# A nanobody against an alphaproteobacterial thioredoxin-like fold protein

The target is a thioredoxin-like fold domain-containing protein from Alphaproteobacteria.

Target sequence: MRAIRLLAVLAIASTSLAAAPAPKKAATRAAAPANWNALVARTPSGTHLLGNPNAKVRLGEYVSYTCSHCAEFHIASEAALRLKYVQSGAVSVEINHVLRDPVDATIAQLVNCGPPSKFLINHSMFLRSQSKWIQGIARSTPAQRNRWYTGDRAMRMRAVASDFHFYDMMATRGYDRMTLDKCISDNALAERLAAISAASDKLGVDHTPSFTLNGQLLVGTNGWDLLEPQIAARL

Starting nanobody, numbered sequentially along the chain: QLQLVESGGGLVQAGGSMRLSCAASRNIHFYPLGWHRQAPGKQRELVAKIWFGVTDYADSVKGRFTISRDNTKNTVYLQMNSLKVEDTAVYYCAAFLGVLMKVYWGQGTQVTVSS

Predicted structure:
């Protein structure tokens, strides 16, 4: 009689434990942020995606730091693009570098230094201050220009960063010289940036700024006033 | 893709003048642009560079050659004055792009300076 009671109690307990919980959900992408402006991801190719990765409208920006129209576009578009379109999750923005010259390439290397969350602040700083640092080209000496075009890549980029005072600019973002020189020396980063720029050529990007919407290159769209209606039409 | 096409080469007497042109297939005014030359049996050498209106020249051509560009025509020029027999070469237009400074070349145009 004792063995039968013990088996019956264990069978009831085993039946209670057989009620399995619902399947676990993946947690990594389940929570939508209250503000999609806080989400910046580095993609596998090394570009940066701002906002909802599942946005209905996916804006690709193709930009150069030494392009005056890219600075003008950034200043005209940033507040509206972030607050009207990205924040709600309706639009995502992917930044694609188009690298044209040694100064452009050096800035791209520097703004990619550190975690993905630092990228947009670094990126914006260079575009918003372009009118100030770009003057370093006109004021350059033959010796400075020779250093920008000769020697290995890291030597050229350190020369540019020094001659344009980019070390001081990046220090305002919390970077020290040693951290920046490690980023400059990163050959894998430089090769990813070169590949990003080469991919824009293959897409048919022949001017900056250029734009894609949902992977389609926009013809004749060179600024915010022409871009915004096309974003809105696809929402 | 960027394509560069040179024109304006040919035969000229020593002391003469010649203007080379390089037409680009797309907007080039943001790129560093240059002219290089290769004489028979010699290595290709830089002649002139222009970037944002800043110019650099090889010592052998300073004061005789002038690089310029017209952004509205996507064209870069090399004005060559006081030509010498030593200036005889194939002249190449070049554009410098990207992190690795990839060089895009034109097909070249022959310049022959006769004494």
């Amino acid at each position: 009689m004792r063995a039968i009671r013990l088996l019956a109690v264990l069978a009831i307990a085993s039946t209670s434990l057989a009620a399995a919980p619902a399947p676990k959900k993946a947690a990594t992408r389940a929570a939508a942020p209250a503000n999609w402006n806080a989400l910046v991801a580095r993609t596998p190719s090394g570009t940066h995606l701002l906002g909802n990765p599942n946005a209905k409208v996916r804006l690709g920006e193709y930009v150069s730091y030494t392009c005056s129209h890219c600075a003008e576009f950034h200043i005209a578009s940033e507040a509206a693009l972030r607050l009207k379109y990205v924040q709600s999750g309706a639009v995502s923005v992917e930044i694609n570098h188009v690298l044209r010259d040694p100064v452009d390439a050096t800035i791209a290397q520097l703004v990619n230094c550190g975690p993905p969350s630092k990228f947009l602040i670094n990126h914006s700083m260079f575009l918003r201050s372009q009118s100030k640092w770009i003057q370093g080209i006109a004021r350059s000496t033959p010796a400075q220009r020779n250093r920008w075009y000769t020697g290995d890549r890291a030597m050229r980029m350190r020369a540019v960063a020094s001659d344009f005072h980019f070390y001081d600019m990046m220090a305002t973002r919390g970077y020290d010289r040693m951290t920046l020189d490690k980023c400059i020396s990163d050959n894998a980063l430089a090769e990813r940036l070169a590949a990003i720029s080469a991919a824009s050529d293959k897409l048919g990007v022949d001017h900056t700024p250029s734009f894609t919407l949902n992977g389609q290159l926009l013809v004749g769209t060179n600024g915010w006033d022409l871009l915004e209606p096309q974003i809105a039409a696809r929402l | 893709q960027l394509q560069l096409v040179e024109s304006g080469g040919g035969l000229v007497q020593a002391g003469g003048s010649m203007r080379l042109s390089c037409a680009a297939s797309r907007n080039i005014h943001f790129y560093p642009l240059g002219w290089h030359r290769q004489a028979p049996g010699k290595q290709r050498e830089l002649v002139a560079k222009i970037w944002f209106g800043v110019t650099d020249y090889a010592d052998s051509v300073k004061g005789r050659f002038t690089i310029s560009r017209d952004n509205t025509k996507n064209t870069v020029y090399l004005q060559m004055n006081s030509l010498k027999v030593e200036d005889t070469a194939v002249y190449y237009c070049a554009a410098f792009l990207g992190v690795l400074m990839k060089v895009y070349w034109g097909q070249g145009t022959q310049v022959t300076v006769s004494s």

All structures and binding effects here are computational predictions, with no experimental measurements behind them.

## The CDR1 and CDR2 surface

If I had to sum up the prediction for V54Y in a word, it'd be worse. In the starting design, Val54 of CDR2 rests against target Ile137 and Arg145. Tyrosine keeps both contacts and reaches target Ala138, hydrogen bonding to its backbone. Over in CDR3, however, binder Gly98 loses its backbone hydrogen bond to target Leu99. I suspect that making room for the ring disturbs how the other loops sit, so a local gain becomes a net loss.

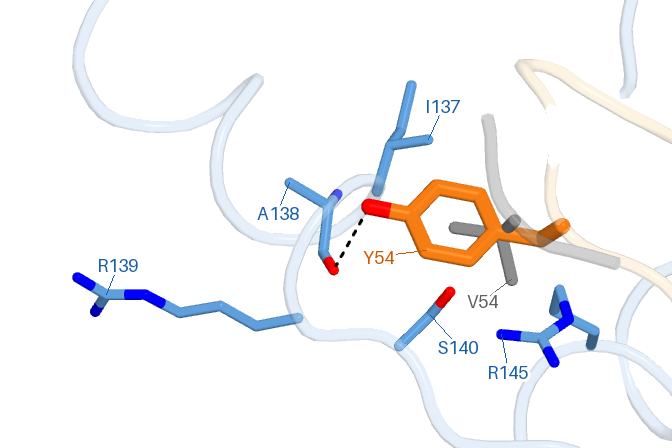
V54Y is shown with the old side chain in gray, the new one in orange, and target residues including Ile137, Ala138 and Arg145 in blue. In every panel, a dashed line is a polar contact in that particular model; the text counts only contacts that most of the models share.

With P32G and Y104T together, the binder is predicted to hold the target less firmly. Pro32 in CDR1 lies against target Asp101 and Tyr149, whereas glycine only grazes target Arg100. In CDR3, Tyr104 has a marginal contact with target Asp201, and threonine has no lasting contact at all. Losing proline's packing and stiffness seems the likelier cause, though this mutant cannot separate the two mutations.

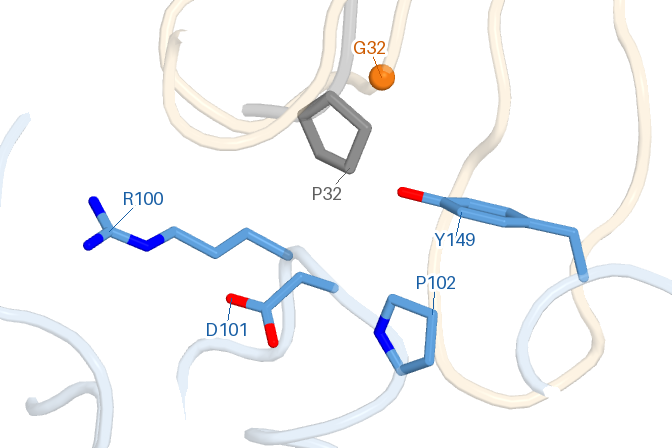
P32G is shown beside target Arg100, Asp101, Pro102 and Tyr149.

The pair F52P and V54I is expected to weaken the complex. Binder Phe52 normally touches target Thr66 and shares target Ile137 with binder Val54. The mutant cannot be placed reliably on the target, so there are no new contacts to read. Proline removes the aromatic ring and restricts the backbone, which could distort CDR2, but the bulkier isoleucine may contribute too.

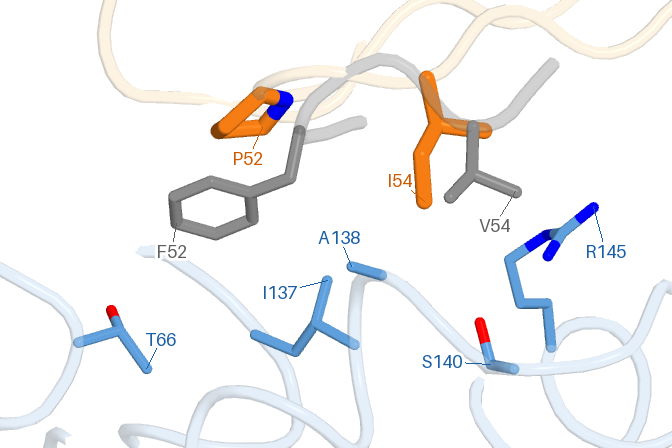
F52P and V54I are shown with target Thr66, Ile137, Ala138 and Arg145.

For R26F, the prediction in a word is worse. Arg26 in CDR1 forms a salt bridge with target Asp201, hydrogen bonds to the backbone of target Val205 and leans on target Asp206. Phenylalanine offers this acidic patch neither a charge nor a side-chain donor, which may be why no convincing binding arrangement emerges.

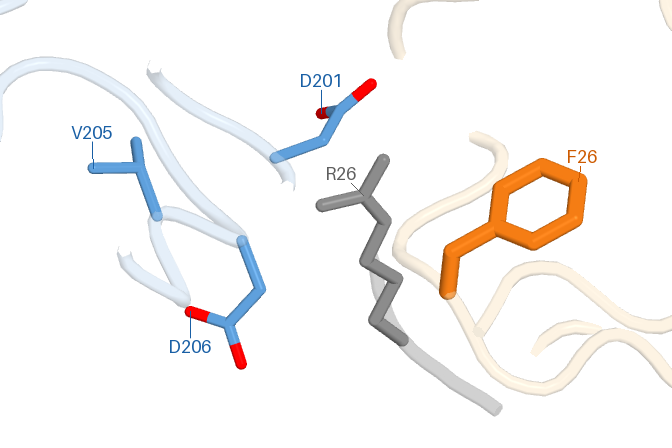
R26F is shown near target Asp201, Val205 and Asp206.

With P32H, the modelled hold on the target is far weaker. In place of proline's fit against target Asp101 and Tyr149, we have a binder whose whole position is uncertain. Taken with the glycine mutant, this suggests that the site suits a compact, rigid residue and has little room for a polar aromatic ring.

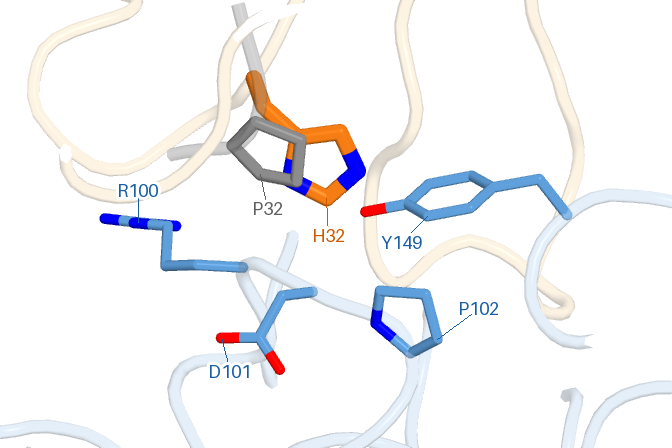
P32H is shown among target Arg100, Asp101, Pro102 and Tyr149.

Combining F52I with L100K is expected to weaken the complex greatly. Beforehand, binder Phe52 meets target Thr66 and Ile137, and Leu100 in CDR3 meets target Ala194. Afterwards, the geometry is too uncertain to interpret. A branched side chain may fit poorly at the first site, or a charge may be unwelcome at the second, and I cannot say which matters more.

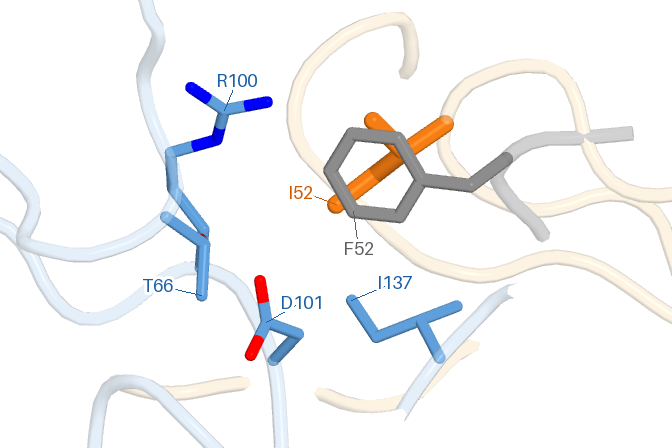
F52I is shown with target Thr66, Arg100, Asp101 and Ile137.

## CDR1 beside target Asp201 and Arg100

My one-word summary of the prediction for R26E is worse. The mutation puts a negative charge where binder Arg26 pairs with target Asp201 and adjoins target Asp206. No dependable placement comes out, but repulsion is a reasonable guess. Like phenylalanine, glutamate also lacks arginine's donors for the backbone of target Val205.

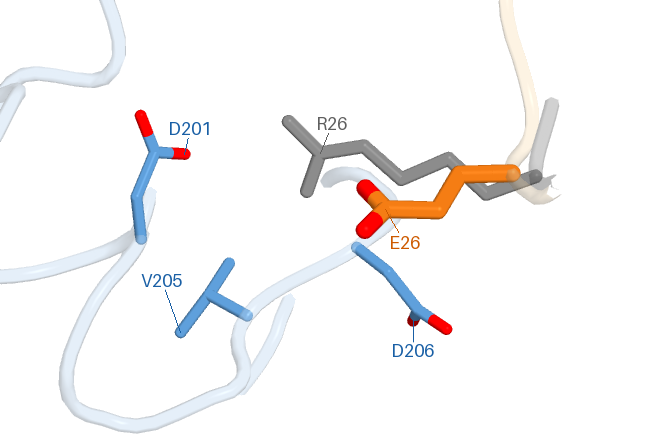
R26E is laid onto the earlier design's pose, beside target Asp201, Val205 and Asp206.

With F30D, the binder is predicted to grip the target more firmly. Phe30 in CDR1 lies against target Cys67 and Arg100. Aspartate gives up the cysteine contact but stays against the arginine and forms a salt bridge with it, while binder Phe96 comes into contact with target Tyr149. A complementary charge appears to serve this arginine better than a ring does. This mutant becomes the best design so far, and F30D is carried forward.

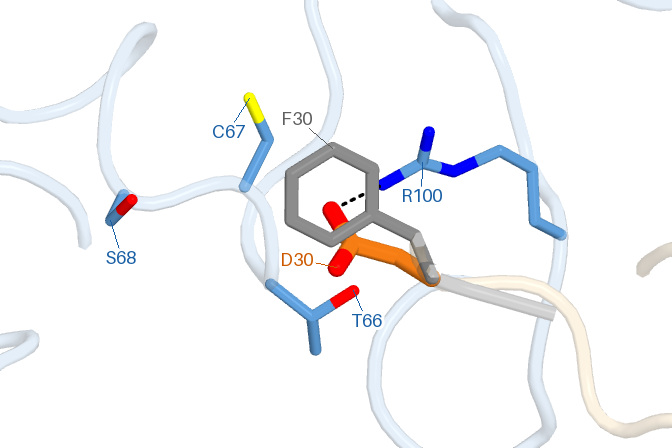
F30D is shown with target Thr66, Cys67, Ser68 and Arg100.

Adding R26H and V54A to that design is expected to loosen the complex. Binder His26 hydrogen bonds to target Asp206 but lacks arginine's links to target Asp201 and Val205. Binder Ala54 still touches target Arg145 but no longer reaches Ile137. The nanobody also shifts: its Asp30 trades the salt bridge for hydrogen bonds to target Ser68 and Arg100, its Pro32 leaves target Asp101, and its Phe52 leaves target Thr66. The new hydrogen bonds apparently fail to repay these losses, and either mutation could be responsible.

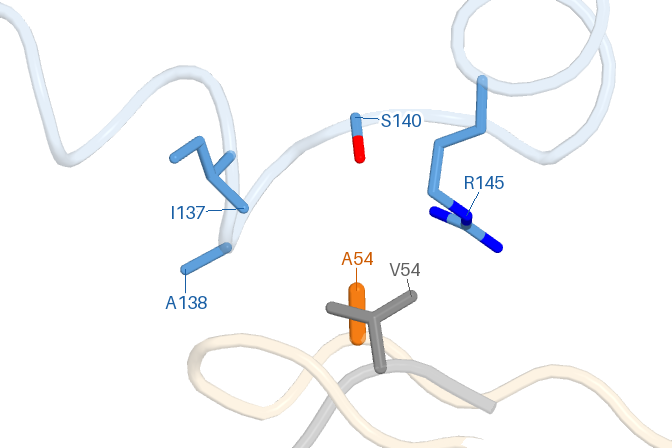
V54A is shown beside target Ile137, Ala138, Ser140 and Arg145.

## Around target Tyr149

In a word, the prediction for V103W is better. Binder Val103, in CDR3, makes no consistent contact, while tryptophan is large enough to reach target Tyr149. Binder Lys49 joins it on that tyrosine, binder Met101 gains target Arg153, and binder Val99 exchanges target Leu99 and Ala105 for Ser197. The backbone bond from binder Gly98 to target Leu99 is lost, but enclosing the tyrosine plausibly outweighs that. V103W joins F30D in the best design so far.

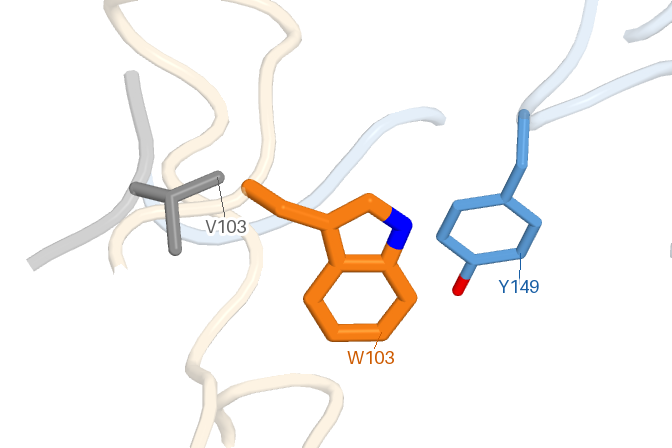
V103W is shown with target Tyr149.

With K49S, the binder is computed to hold on less firmly. Lys49 in CDR2 lies against target Tyr149, and serine has no persistent contact with the target. Although the lysine sits near the positive charge of target Arg145, the packing supplied by its long side chain seems to be worth that cost.

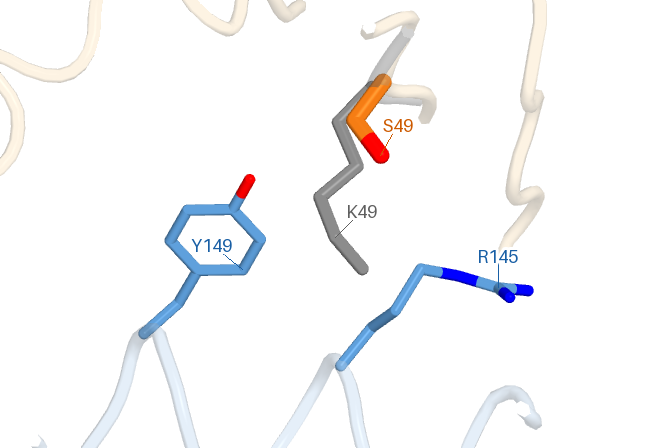
K49S is shown near target Arg145 and Tyr149.

## CDR3 and the neighbouring loops

G98R is expected to weaken the complex severely. In the best design so far, binder Gly98 makes a backbone-to-backbone hydrogen bond with target Arg100. With arginine there, the binder finds no well-defined seat. Two main chains this close probably leave little space for a large side chain.

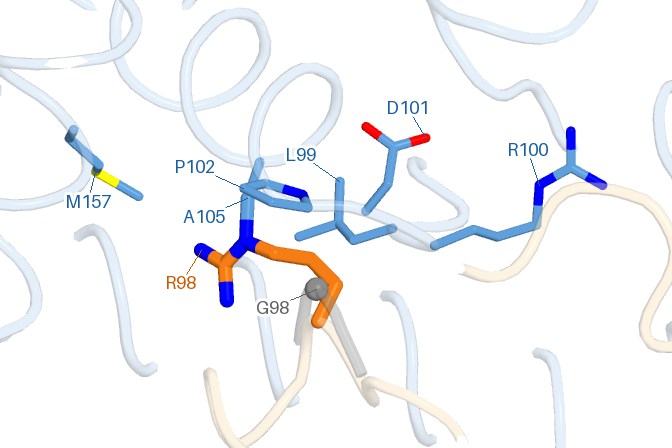
G98R is shown with target Leu99, Arg100, Asp101, Pro102, Ala105 and Met157.

If I had to give F52M with K102E one word, the predicted verdict would be better. In CDR3, Lys102 only brushes target Arg156, a like charge, whereas glutamate forms a salt bridge with it. In CDR2, Met52 keeps phenylalanine's current contacts with target Ile134 and Ile137 but drops Thr66. The charge reversal is the tempting explanation, though flexible methionine may also suit the two isoleucines, and neither mutation is tested alone. Both are carried forward.

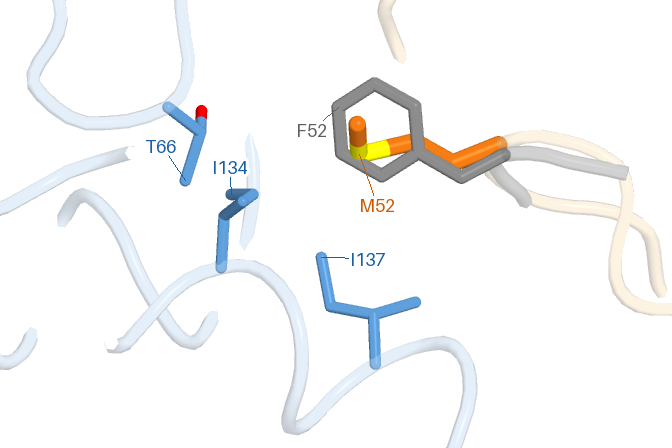
F52M is shown beside target Thr66, Ile134 and Ile137.

With V99A, the predicted hold is firmer. Binder Val99 touches target Ala194 and Ser197. Alanine keeps the first, releases the second and settles against target Leu99, making a hydrogen bond between the two backbones. My reading is that trimming the side chain lets CDR3 approach closely enough for the main chains to pair. V99A becomes part of the best design so far.

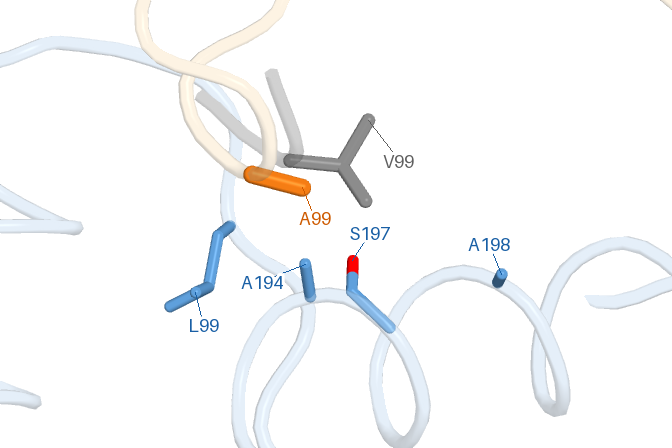
V99A is shown with target Leu99, Ala194, Ser197 and Ala198.

G98Y is expected to leave the complex much weaker. Tyrosine does find packing against target Leu99 and Ala105, but glycine's backbone bond to target Arg100 disappears. So do the hydrogen bonds from binder Ala99 to target Leu99 and from binder Asn27 to the backbone of target Asp206. Separating the like charges of binder Lys49 and target Arg145 does not make up for it. As with arginine, bulk here seems to pry the backbones apart.

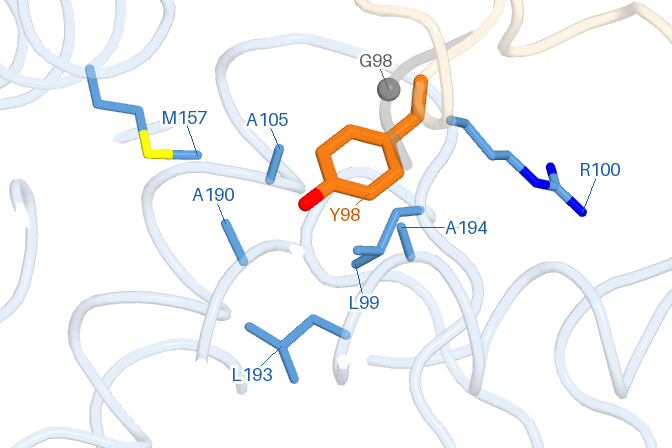
G98Y is shown among target residues including Leu99, Arg100, Ala105 and Met157.

For Y31Q, the word for the prediction is neutral. In CDR1, glutamine lies against target Arg100 as tyrosine does, so the ring appears dispensable. The mutant also loses the salt bridge from binder Arg26 to target Asp201 and the backbone bond from binder Gly98 to target Arg100. The contacts do not explain why this costs so little. The best design so far keeps Tyr31.

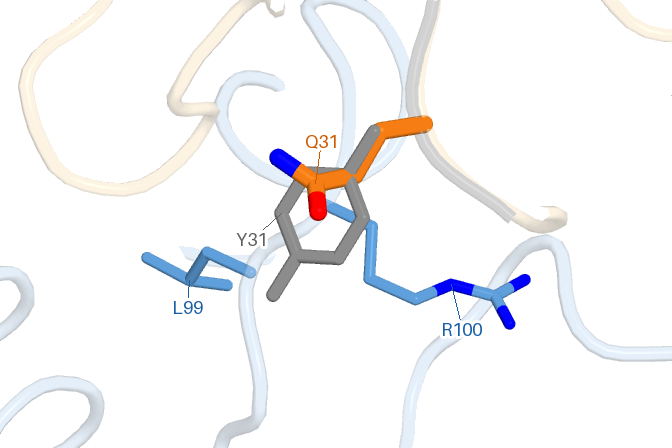
Y31Q is shown beside target Leu99 and Arg100.

## The interface as a whole

The best design overall carries F30D, F52M, V99A, K102E and V103W. It is predicted to bind far better than the starting nanobody, and its interface is modelled with confidence.

Final sequence: QLQLVESGGGLVQAGGSMRLSCAASRNIHDYPLGWHRQAPGKQRELVAKIWMGVTDYADSVKGRFTISRDNTKNTVYLQMNSLKVEDTAVYYCAAFLGALMEWYWGQGTQVTVSS

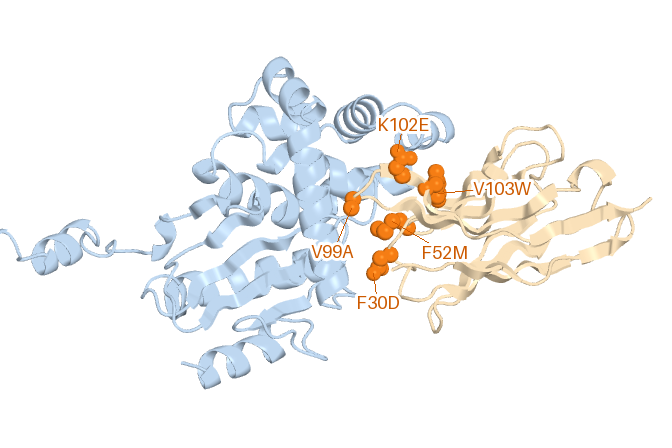
The final complex is shown with the target in pale blue, the binder in pale orange, and the side chains that differ from the start as orange spheres.

The predictions favor a binder that answers this target's charges. Binder Arg26 pairs with target Asp201, while binder Asp30 and Asp56 pair with target Arg100 and Arg145, respectively. Binder Glu102 suits the neighbourhood of target Arg156, although its salt bridge is not among the final design's contacts.

They also favor broad nonpolar packing. Binder Trp51, Met52 and Val54 gather around target Ile137, and binder Pro32, Lys49, Phe96 and Trp103 surround target Tyr149. Binder Met101 reaches from target Pro102 and Ala105 to Arg153, Arg156 and Met157. The binder's Trp51, Asp56, Phe96 and Met101 are never mutated, so the case for them rests on modelled contacts alone.

In CDR3, the preference is for small residues, Gly98 and Ala99, whose backbones pair with target Arg100 and Leu99. Binder position 31 accepts either tyrosine or glutamine. The changes to avoid in the binder are bulk at position 98, a large ring at 54, shortening Lys49 to serine, and replacing Arg26 or Pro32. Extra side-chain contact is favored only when it outweighs what it disturbs elsewhere in the interface.